Mutating an antibody Fv against an LprI domain protein

A tryptophan, followed directly by an aspartate and an arginine, marks a helical site on the lysozyme inhibitor LprI N-terminal domain-containing protein of Enhygromyxa salina.

The target sequence is: MTNRVSLSLALLLTTLTLTACGPSADDEAKMKEKMALETARAELMLNAPDCESLEVSLTEFKATNADKLASLDTWWVALGDGAKDKLIEANKAEWDRQSGAMIKASACSEALKAGL

The starting antibody Fv is: VH: EVKLHQSGAELVNPGASVKISCKAPGYGFNHNFIEWVKQRPGHGLEWIGEIRLSSGKANYNEKFKDKATFTADTSSNTAYMQLSSLTSDDSAVYYCAKDAFFYWGQGTTVTVSS VL: DIELTQSPSSMYASLGERVTITCKASQDVNDLLNWFQQKPGKSPKTLIYHADILGDGVPSRFSGSGSGQDYSLIISSLEFEDMGIYYCLQHNSLPNTFGGGTKLELK

Modelled complex:
């Protein structure tokens, strides 16, 4: 009798958990990689002494990280909005910081200005 | 230049509702939040809450939870705030802002008549 | 809720003076601290983002500094057009919160 009640409670809790549109553990790991790369890029943007050095640094960053950036972008584009919302909220500080970096960099680059 | 365009001034009766719009440009982080801010005459700024345009996900300041309702129209890149059960305390200028408060709308004045 | 305490609440200063306005947070806001200027009848204008990043088109006499809980806005040489009310904002933790404002008036 106690096992049947315990199983019913576990199933109900599992059902409630599964109905929440949350990111998977794999999604959380990919978000961590995304945030690490985008934070590194933001540091280049925020710390560049001039536009010419920024363009050089961003070109090198893109070349060095081309495969990982492409893989993460494909994952991000395909990700459902519910999971995106939760991942963004969990990383709000880094997300907002990148907005400032992109705004600063857009003064130097027509391509960045166009992408904003 | 990034500009947010808000709907025009409103003169409304007590107890009524009003809906304010905020149109954002179609560039940038499509998943960025639109922030809503209240300023009563001679008072400072108060954060009402935020909505993410792409998903409609909203976060409310507890103080405004029963006063404000956010919606979004992704196709027009427009956020809306509805204020309900209006009283004289709701007479204020309401702002929208984007990109972590970096860009601001021009403000919408709401006046609740007696 | 993170409380932001601005000091002073109001001040008078002369043209050419160095002005410092402070914002103290009740807890660490991880440099997610913005400064705004609001002139009478106008919307807020972003002066400083992320504690020390100068806003677009903002004169270089404005600067921001600080970290953790303690932040400052500095005007190196006050100009007539700098009259208005200055606000800080933290956006590290919900709810986002503003400081009470600092009214800056010219002598």
């Amino acid at each position: 009798m106690t096992n049947r009640v315990s199983l019913s409670l576990a199933l109900l809790l599992t059902t409630l958990t599964l109905t929440a549109c949350g990111p998977s553990a794999d999604d959380e790991a990919k978000m961590k990689e995304k945030m690490a790369l985008e934070t590194a890029r933001a540091e280049l943007m925020l710390n560049a002494p001039d536009c010419e050095s920024l363009e050089v640094s961003l070109t090198e960053f893109k070349a060095t990280n081309a495969d990982k950036l492409a893989s993460l972008d494909t994952w991000w584009v395909a990700l459902g909005d519910g999971a995106k919302d939760k991942l963004i909220e969990a990383n709000k500080a880094e997300w907002d910081r990148q907005s400032g970096a992109m705004i600063k960099a857009s003064a130097c680059s027509e391509a960045l200005k166009a992408g904003l | 230049e990034v500009k947010l365009h808000q709907s025009g001034a409103e003169l409304v009766n007590p107890g009524a509702s009003v809906k304010i719009s905020c149109k954002a440009p179609g560039y940038g982080f499509n998943h960025n939040f639109i922030e809503w801010v209240k300023q009563r005459p001679g008072h400072g700024l108060e954060w009402i809450g935020e909505i993410r345009l792409s998903s409609g996900k909203a976060n409310y300041n507890e103080k405004f939870k029963d006063k404000a309702t956010f919606t979004a129209d992704t196709s027009s890149n427009t956020a809306y705030m509805q204020l309900s059960s209006l009283t004289s305390d709701d007479s204020a200028v309401y702002y929208c802002a984007k990109d972590a408060f970096f860009y601001w709308g021009q403000g919408t004045t709401v006046t609740v008549s007696s | 809720d993170i409380e932001l305490t601005q000091s002073p609440s109001s001040m008078y200063a002369s043209l050419g003076e160095r002005v410092t306005i402070t914002c103290k947070a009740s807890q660490d806001v991880n440099d997610l601290l913005n400064w705004f200027q609001q002139k009478p009848g106008k919307s807020p204008k972003t002066l400083i983002y992320h504690a020390d990043i100068l806003g677009d088109g903002v004169p270089s006499r404005f600067s921001g500094s600080g970290s953790g809980q303690d932040y400052s806005l500095i005007i190196s040489s006050l100009e007539f057009e700098d009259m208005g009310i200055y606000y800080c904002l933290q956006h590290n933790s919900l709810p986002n919160t503003f400081g009470g404002g600092t009214k800056l008036e010219l002598k």

Residues are numbered sequentially along each chain. Every structure and effect on binding described here is a computed estimate, plausible perhaps, but never measured.

At the start, heavy CDR-H2 meets target Asp85, Ile88 and Glu89, CDR-H3 lies against target Asp96 and Ile103, and the light chain gathers around target Arg97. Each candidate is compared with the reference, the best design so far.

Heavy Asn32→Val, in CDR-H1, is predicted to be damaging. The asparagine only grazes target Trp95, yet with valine the complex cannot be modelled reliably. So faint a contact does not explain the loss, although a branched side chain might disturb the loop.

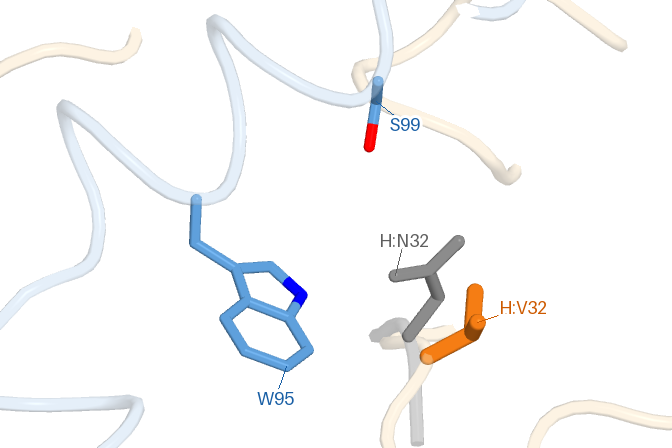
Heavy Asn32→Val near target Trp95 and Ser99, with the old side chain gray, the new one orange and target residues blue. These views use one predicted model apiece and draw its polar contacts as dashes; the text counts only contacts that most of the models share.

In CDR-H3, heavy Phe102→Arg is predicted to be damaging. The phenylalanine rests against target Ile103, whereas the arginine candidate has no dependable placement. A charged group is probably a poor substitute for a ring beside this hydrophobic side chain.

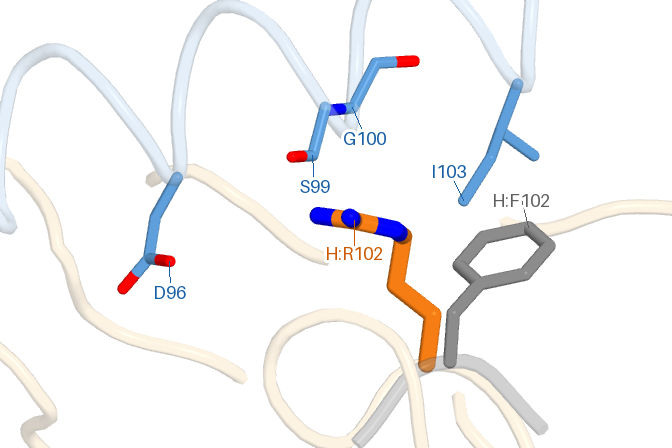
Heavy Phe102→Arg with target Asp96, Ser99, Gly100 and Ile103.

For the neighbouring mutation, heavy Tyr103→Lys, the predicted effect is damaging too. The tyrosine also leans on target Ile103, and lysine leaves the docking uncertain. Together, these two candidates suggest that this patch prefers aromatic surface to positive charge.

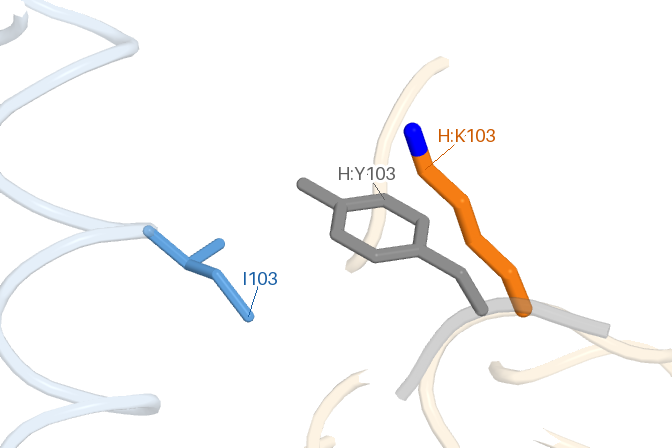
Heavy Tyr103→Lys beside target Ile103.

Heavy His31→Asn, in CDR-H1, is predicted to be advantageous. Histidine merely brushes target Trp76, Lys84 and Ile88. Asparagine instead settles against target Trp95 and hydrogen bonds to it through its own backbone, perhaps because a smaller side chain lets the loop sit closer. This candidate becomes the reference.

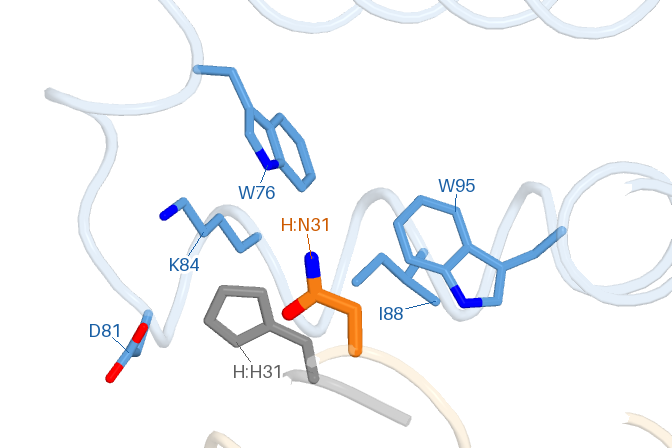
Heavy His31→Asn among target Trp76, Asp81, Lys84, Ile88 and Trp95.

The CDR-H2 mutation heavy Arg52→Glu is predicted to be severely damaging. Arginine forms a salt bridge with target Asp85 and lies against target Ile88. No trustworthy complex emerges with glutamate, which would presumably turn an attraction to the aspartate into a repulsion.

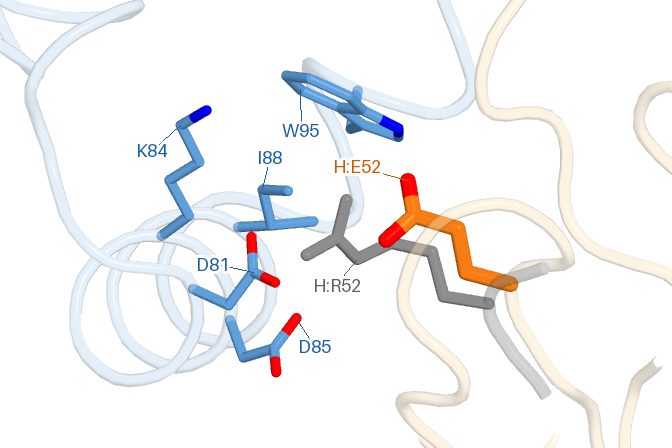
Heavy Arg52→Glu, laid onto the reference pose, with target Asp81, Lys84, Asp85, Ile88 and Trp95.

At the same position, heavy Arg52→His is also predicted to be severely damaging, and its placement is unresolved. Histidine is shorter than arginine and mostly uncharged at neutral pH, so it probably cannot keep the bridge to target Asp85. Simply avoiding a negative charge appears insufficient.

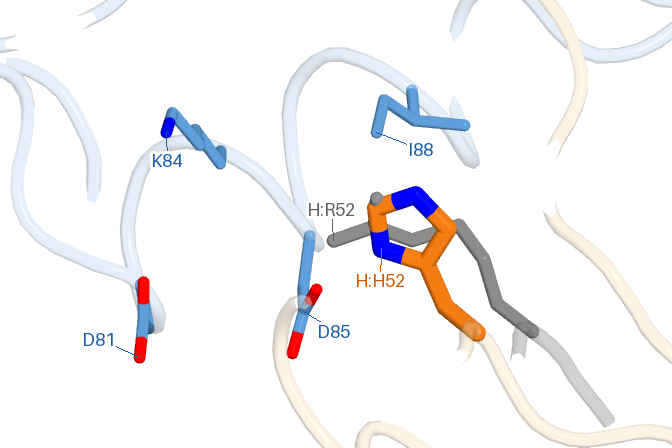
Heavy Arg52→His with target Asp81, Lys84, Asp85 and Ile88.

Light Tyr49→Arg, in the framework beside CDR-L2, has a strongly damaging predicted effect. In the reference, the tyrosine covers target Gly100 and hydrogen bonds to its backbone; the arginine candidate cannot be docked with confidence. Glycine leaves a shallow place on a helix, which a flat ring may fill better than a flexible, charged chain.

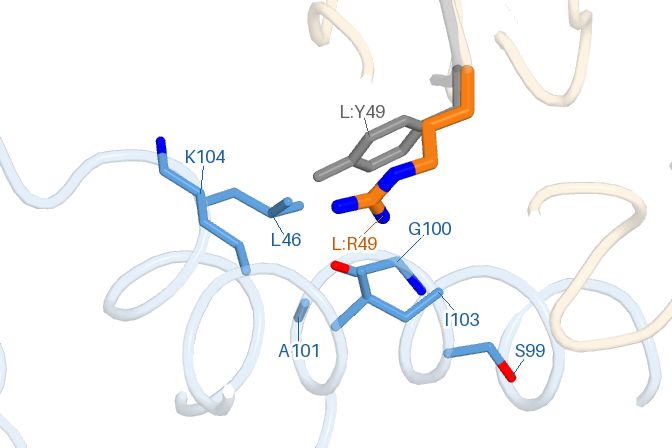
Light Tyr49→Arg, laid onto the reference pose, with target Leu46, Ser99, Gly100, Ala101, Ile103 and Lys104.

Heavy Arg52→Gln is predicted to be damaging, though less so than glutamate or histidine. Glutamine touches target Asp85 and hydrogen bonds to its backbone, but the salt bridge and the contact with target Ile88 disappear. Heavy Ser54 and Ser55 gain contacts with that aspartate as heavy Lys57 loses its own, and heavy Asn59 bonds to target Glu89. This neutral network seems to compensate only in part.

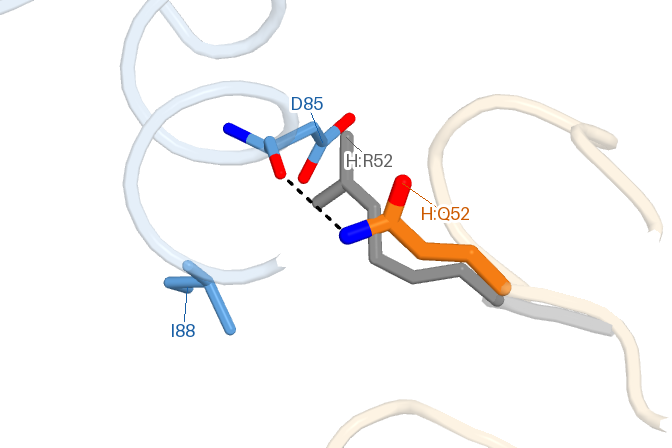
Heavy Arg52→Gln with target Asp85 and Ile88, the reference binder laid onto the new pose.

Also in CDR-H2, heavy Ser54→Glu is predicted to be advantageous. Serine has no consistent partner, and glutamate only skims target Asp81. Elsewhere, heavy Arg52 gains a salt bridge to target Asp81 and heavy Asn31 a hydrogen bond to target Ser99, while light Tyr49 loses its bond to the target Gly100 backbone. The benefit may therefore be indirect, through a shift in seating. Heavy Glu54 joins Asn31 in the reference.

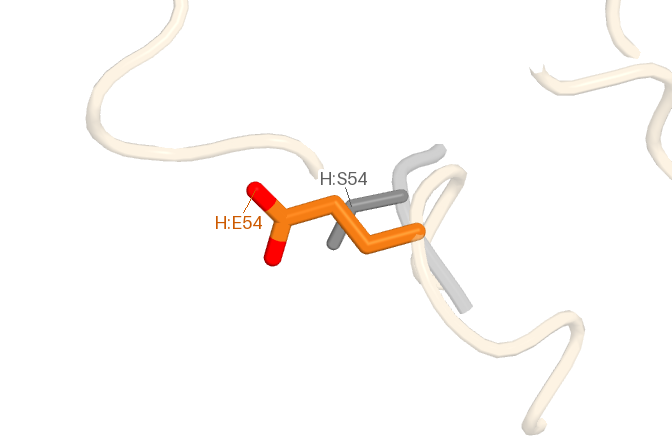
Heavy Ser54→Glu, with no target residue near enough to draw.

Light Asn30→Glu, in CDR-L1, is predicted to be damaging. The asparagine's backbone hydrogen bonds to target Arg97, but glutamate makes no lasting contact despite its complementary charge. Heavy Phe33 also leaves target Trp95, although light Tyr49 regains its bond to target Gly100. Placing an acid near a base does not ensure a salt bridge.

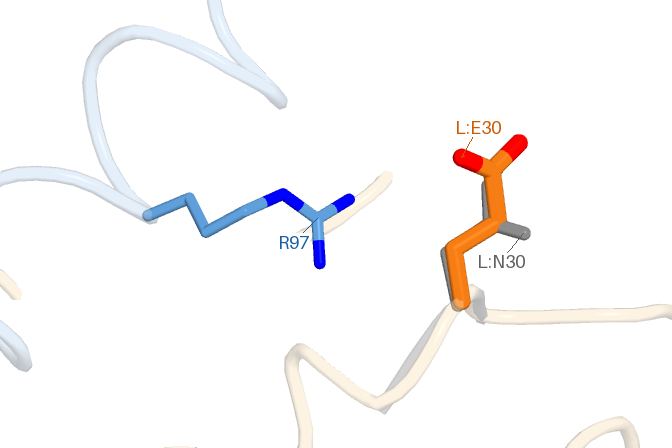
Light Asn30→Glu near target Arg97.

With heavy Asp99→Tyr, in CDR-H3, the predicted effect is damaging. Aspartate scarcely reaches target Ser99 and Ile103, whereas tyrosine presses on target Ile103 and Leu116 and bonds to the latter's backbone. Further contacts appear elsewhere, but light Tyr49 comes off target Ile103. That loss may matter, though the contacts give no clear explanation.

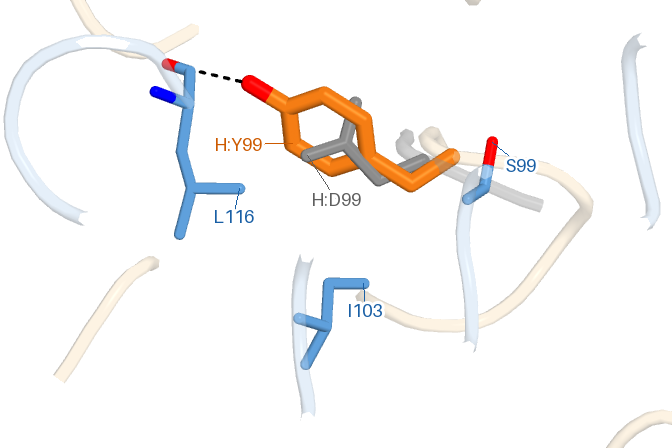
Heavy Asp99→Tyr with target Ser99, Ile103 and Leu116.

Heavy Arg52→Tyr is predicted to be severely damaging. In this reference the arginine pairs with both target Asp81 and Asp85 while touching target Ile88, and tyrosine yields no reliable arrangement. A ring offers hydrophobic surface, but apparently cannot replace a long, flexible cation among these acids.

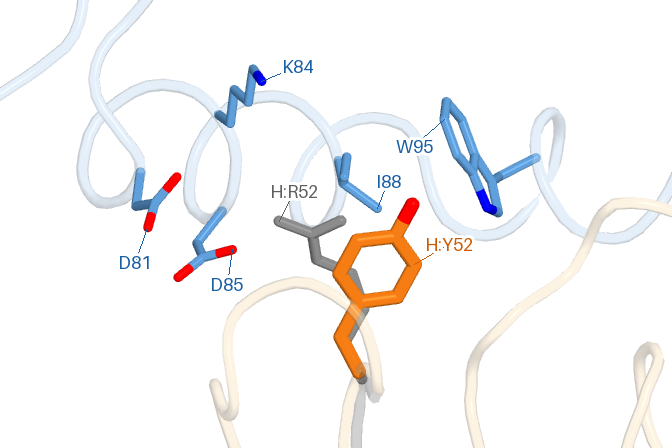
Heavy Arg52→Tyr, laid onto the reference pose, with target Asp81, Lys84, Asp85, Ile88 and Trp95.

Further along CDR-H2, heavy Lys57→Phe is predicted to be advantageous. Lysine touches target Asp85 and forms a salt bridge with target Glu89; phenylalanine lies across both. Exposed salt bridges often contribute little because water competes for the charges, so broader packing may be worth more here, even with heavy Arg52 now near the like charge of target Lys84. The reference takes on heavy Phe57.

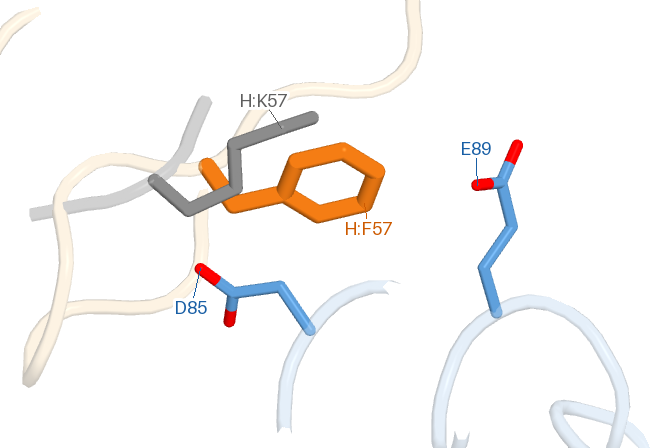
Heavy Lys57→Phe with target Asp85 and Glu89.

In CDR-L3, light Leu94→Lys is predicted to be damaging. Leucine has no regular contact with the target, while lysine brings a positive charge close to target Lys92. Repulsion is a likely cause, and heavy Asn30 also loses its contact with target Met102.

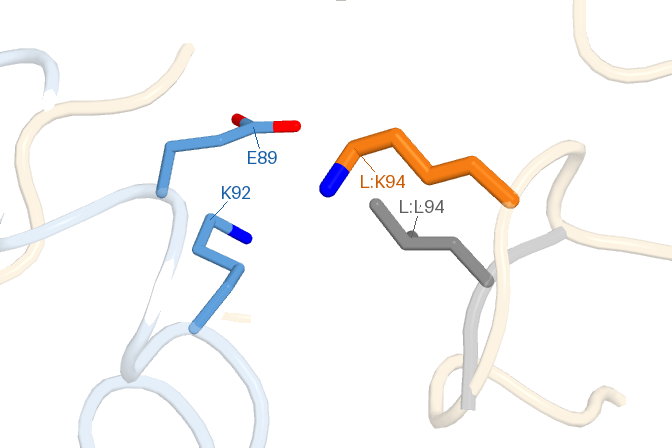
Light Leu94→Lys near target Glu89 and Lys92.

Heavy Phe33→Tyr, in CDR-H1, is predicted to be tolerated, with essentially no change. Either ring nestles against target Ile88, Lys92 and Trp95. The hydroxyl adds a hydrogen bond to target Glu89, as does heavy Asn59, but heavy Glu50 now sits near that same acid and light His91 loses its packing against target Asp96. Gains and losses may cancel, and the reference keeps phenylalanine.

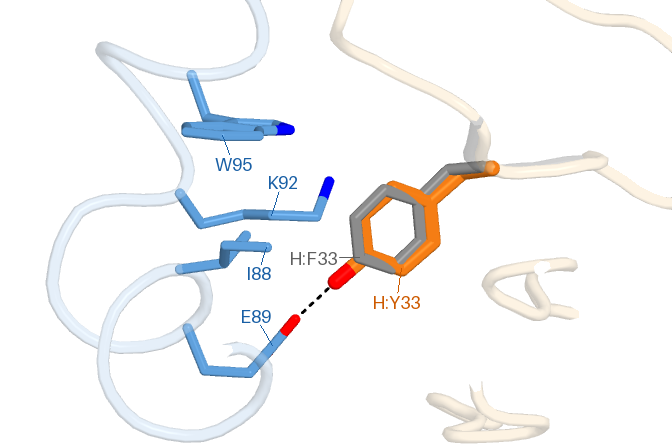
Heavy Phe33→Tyr with target Ile88, Glu89, Lys92 and Trp95.

The CDR-L3 mutation light Asn96→Tyr is predicted to be damaging. Asparagine has no stable target partner, whereas tyrosine hydrogen bonds to target Lys92 and Asp96. Meanwhile light His50 shifts its packing from target Leu46 to Arg97, and heavy Asn30 leaves target Met102. The larger side chain may gain its bonds at the expense of the surrounding fit.

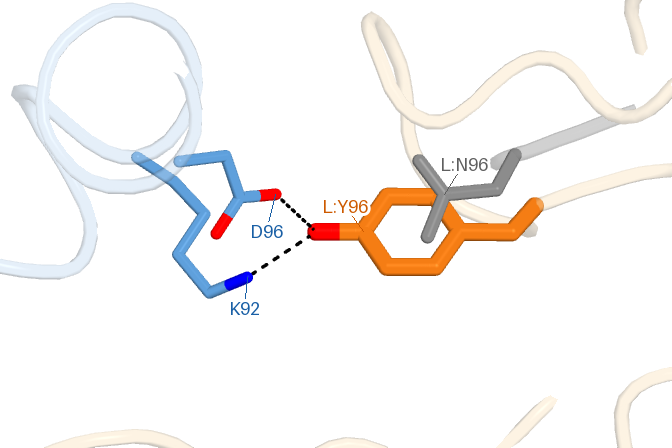
Light Asn96→Tyr with target Lys92 and Asp96.

The best design overall carries heavy His31→Asn/Ser54→Glu/Lys57→Phe and an unchanged light chain. Relative to the start, the combination is predicted to be highly advantageous, and its interface is modelled with confidence.

Its sequence is: VH: EVKLHQSGAELVNPGASVKISCKAPGYGFNNNFIEWVKQRPGHGLEWIGEIRLESGFANYNEKFKDKATFTADTSSNTAYMQLSSLTSDDSAVYYCAKDAFFYWGQGTTVTVSS VL: DIELTQSPSSMYASLGERVTITCKASQDVNDLLNWFQQKPGKSPKTLIYHADILGDGVPSRFSGSGSGQDYSLIISSLEFEDMGIYYCLQHNSLPNTFGGGTKLELK

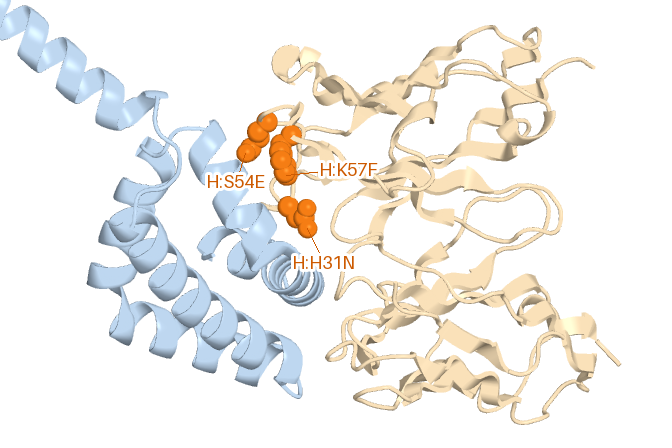
The whole final complex, with the target pale blue, the binder pale orange and the side chains that differ from the start as orange spheres.

The predictions favor a binder that meets this target's charges at particular points and covers the surface between them with rings. Heavy position 52 calls for arginine, reaching target Asp85 and Ile88; all four replacements fare worse. Aromatic side chains suit light 49 over target Gly100, heavy 102 and 103 near target Ile103, and heavy 57 across target Asp85 and Glu89. At heavy 33, either phenylalanine or tyrosine serves against target Trp95.

Among polar residues, the predictions prefer asparagine at heavy 31, which in the final model bonds to target Asp96 and Ser99, and glutamate at heavy 54, probably for an indirect reason. Heavy Glu35 and Glu50 pair with target Lys92, and light His50 and His91 bond to target Arg97 and Asp96 respectively, although no candidate tests these four positions.

The predictions disfavor positive charge in place of the rings at light 49 and heavy 102 and 103, or at light 94 beside target Lys92. They also favor keeping the asparagines at heavy 32 and light 30, and avoiding tyrosine at heavy 99 and light 96, where added contacts come with poorer predicted binding.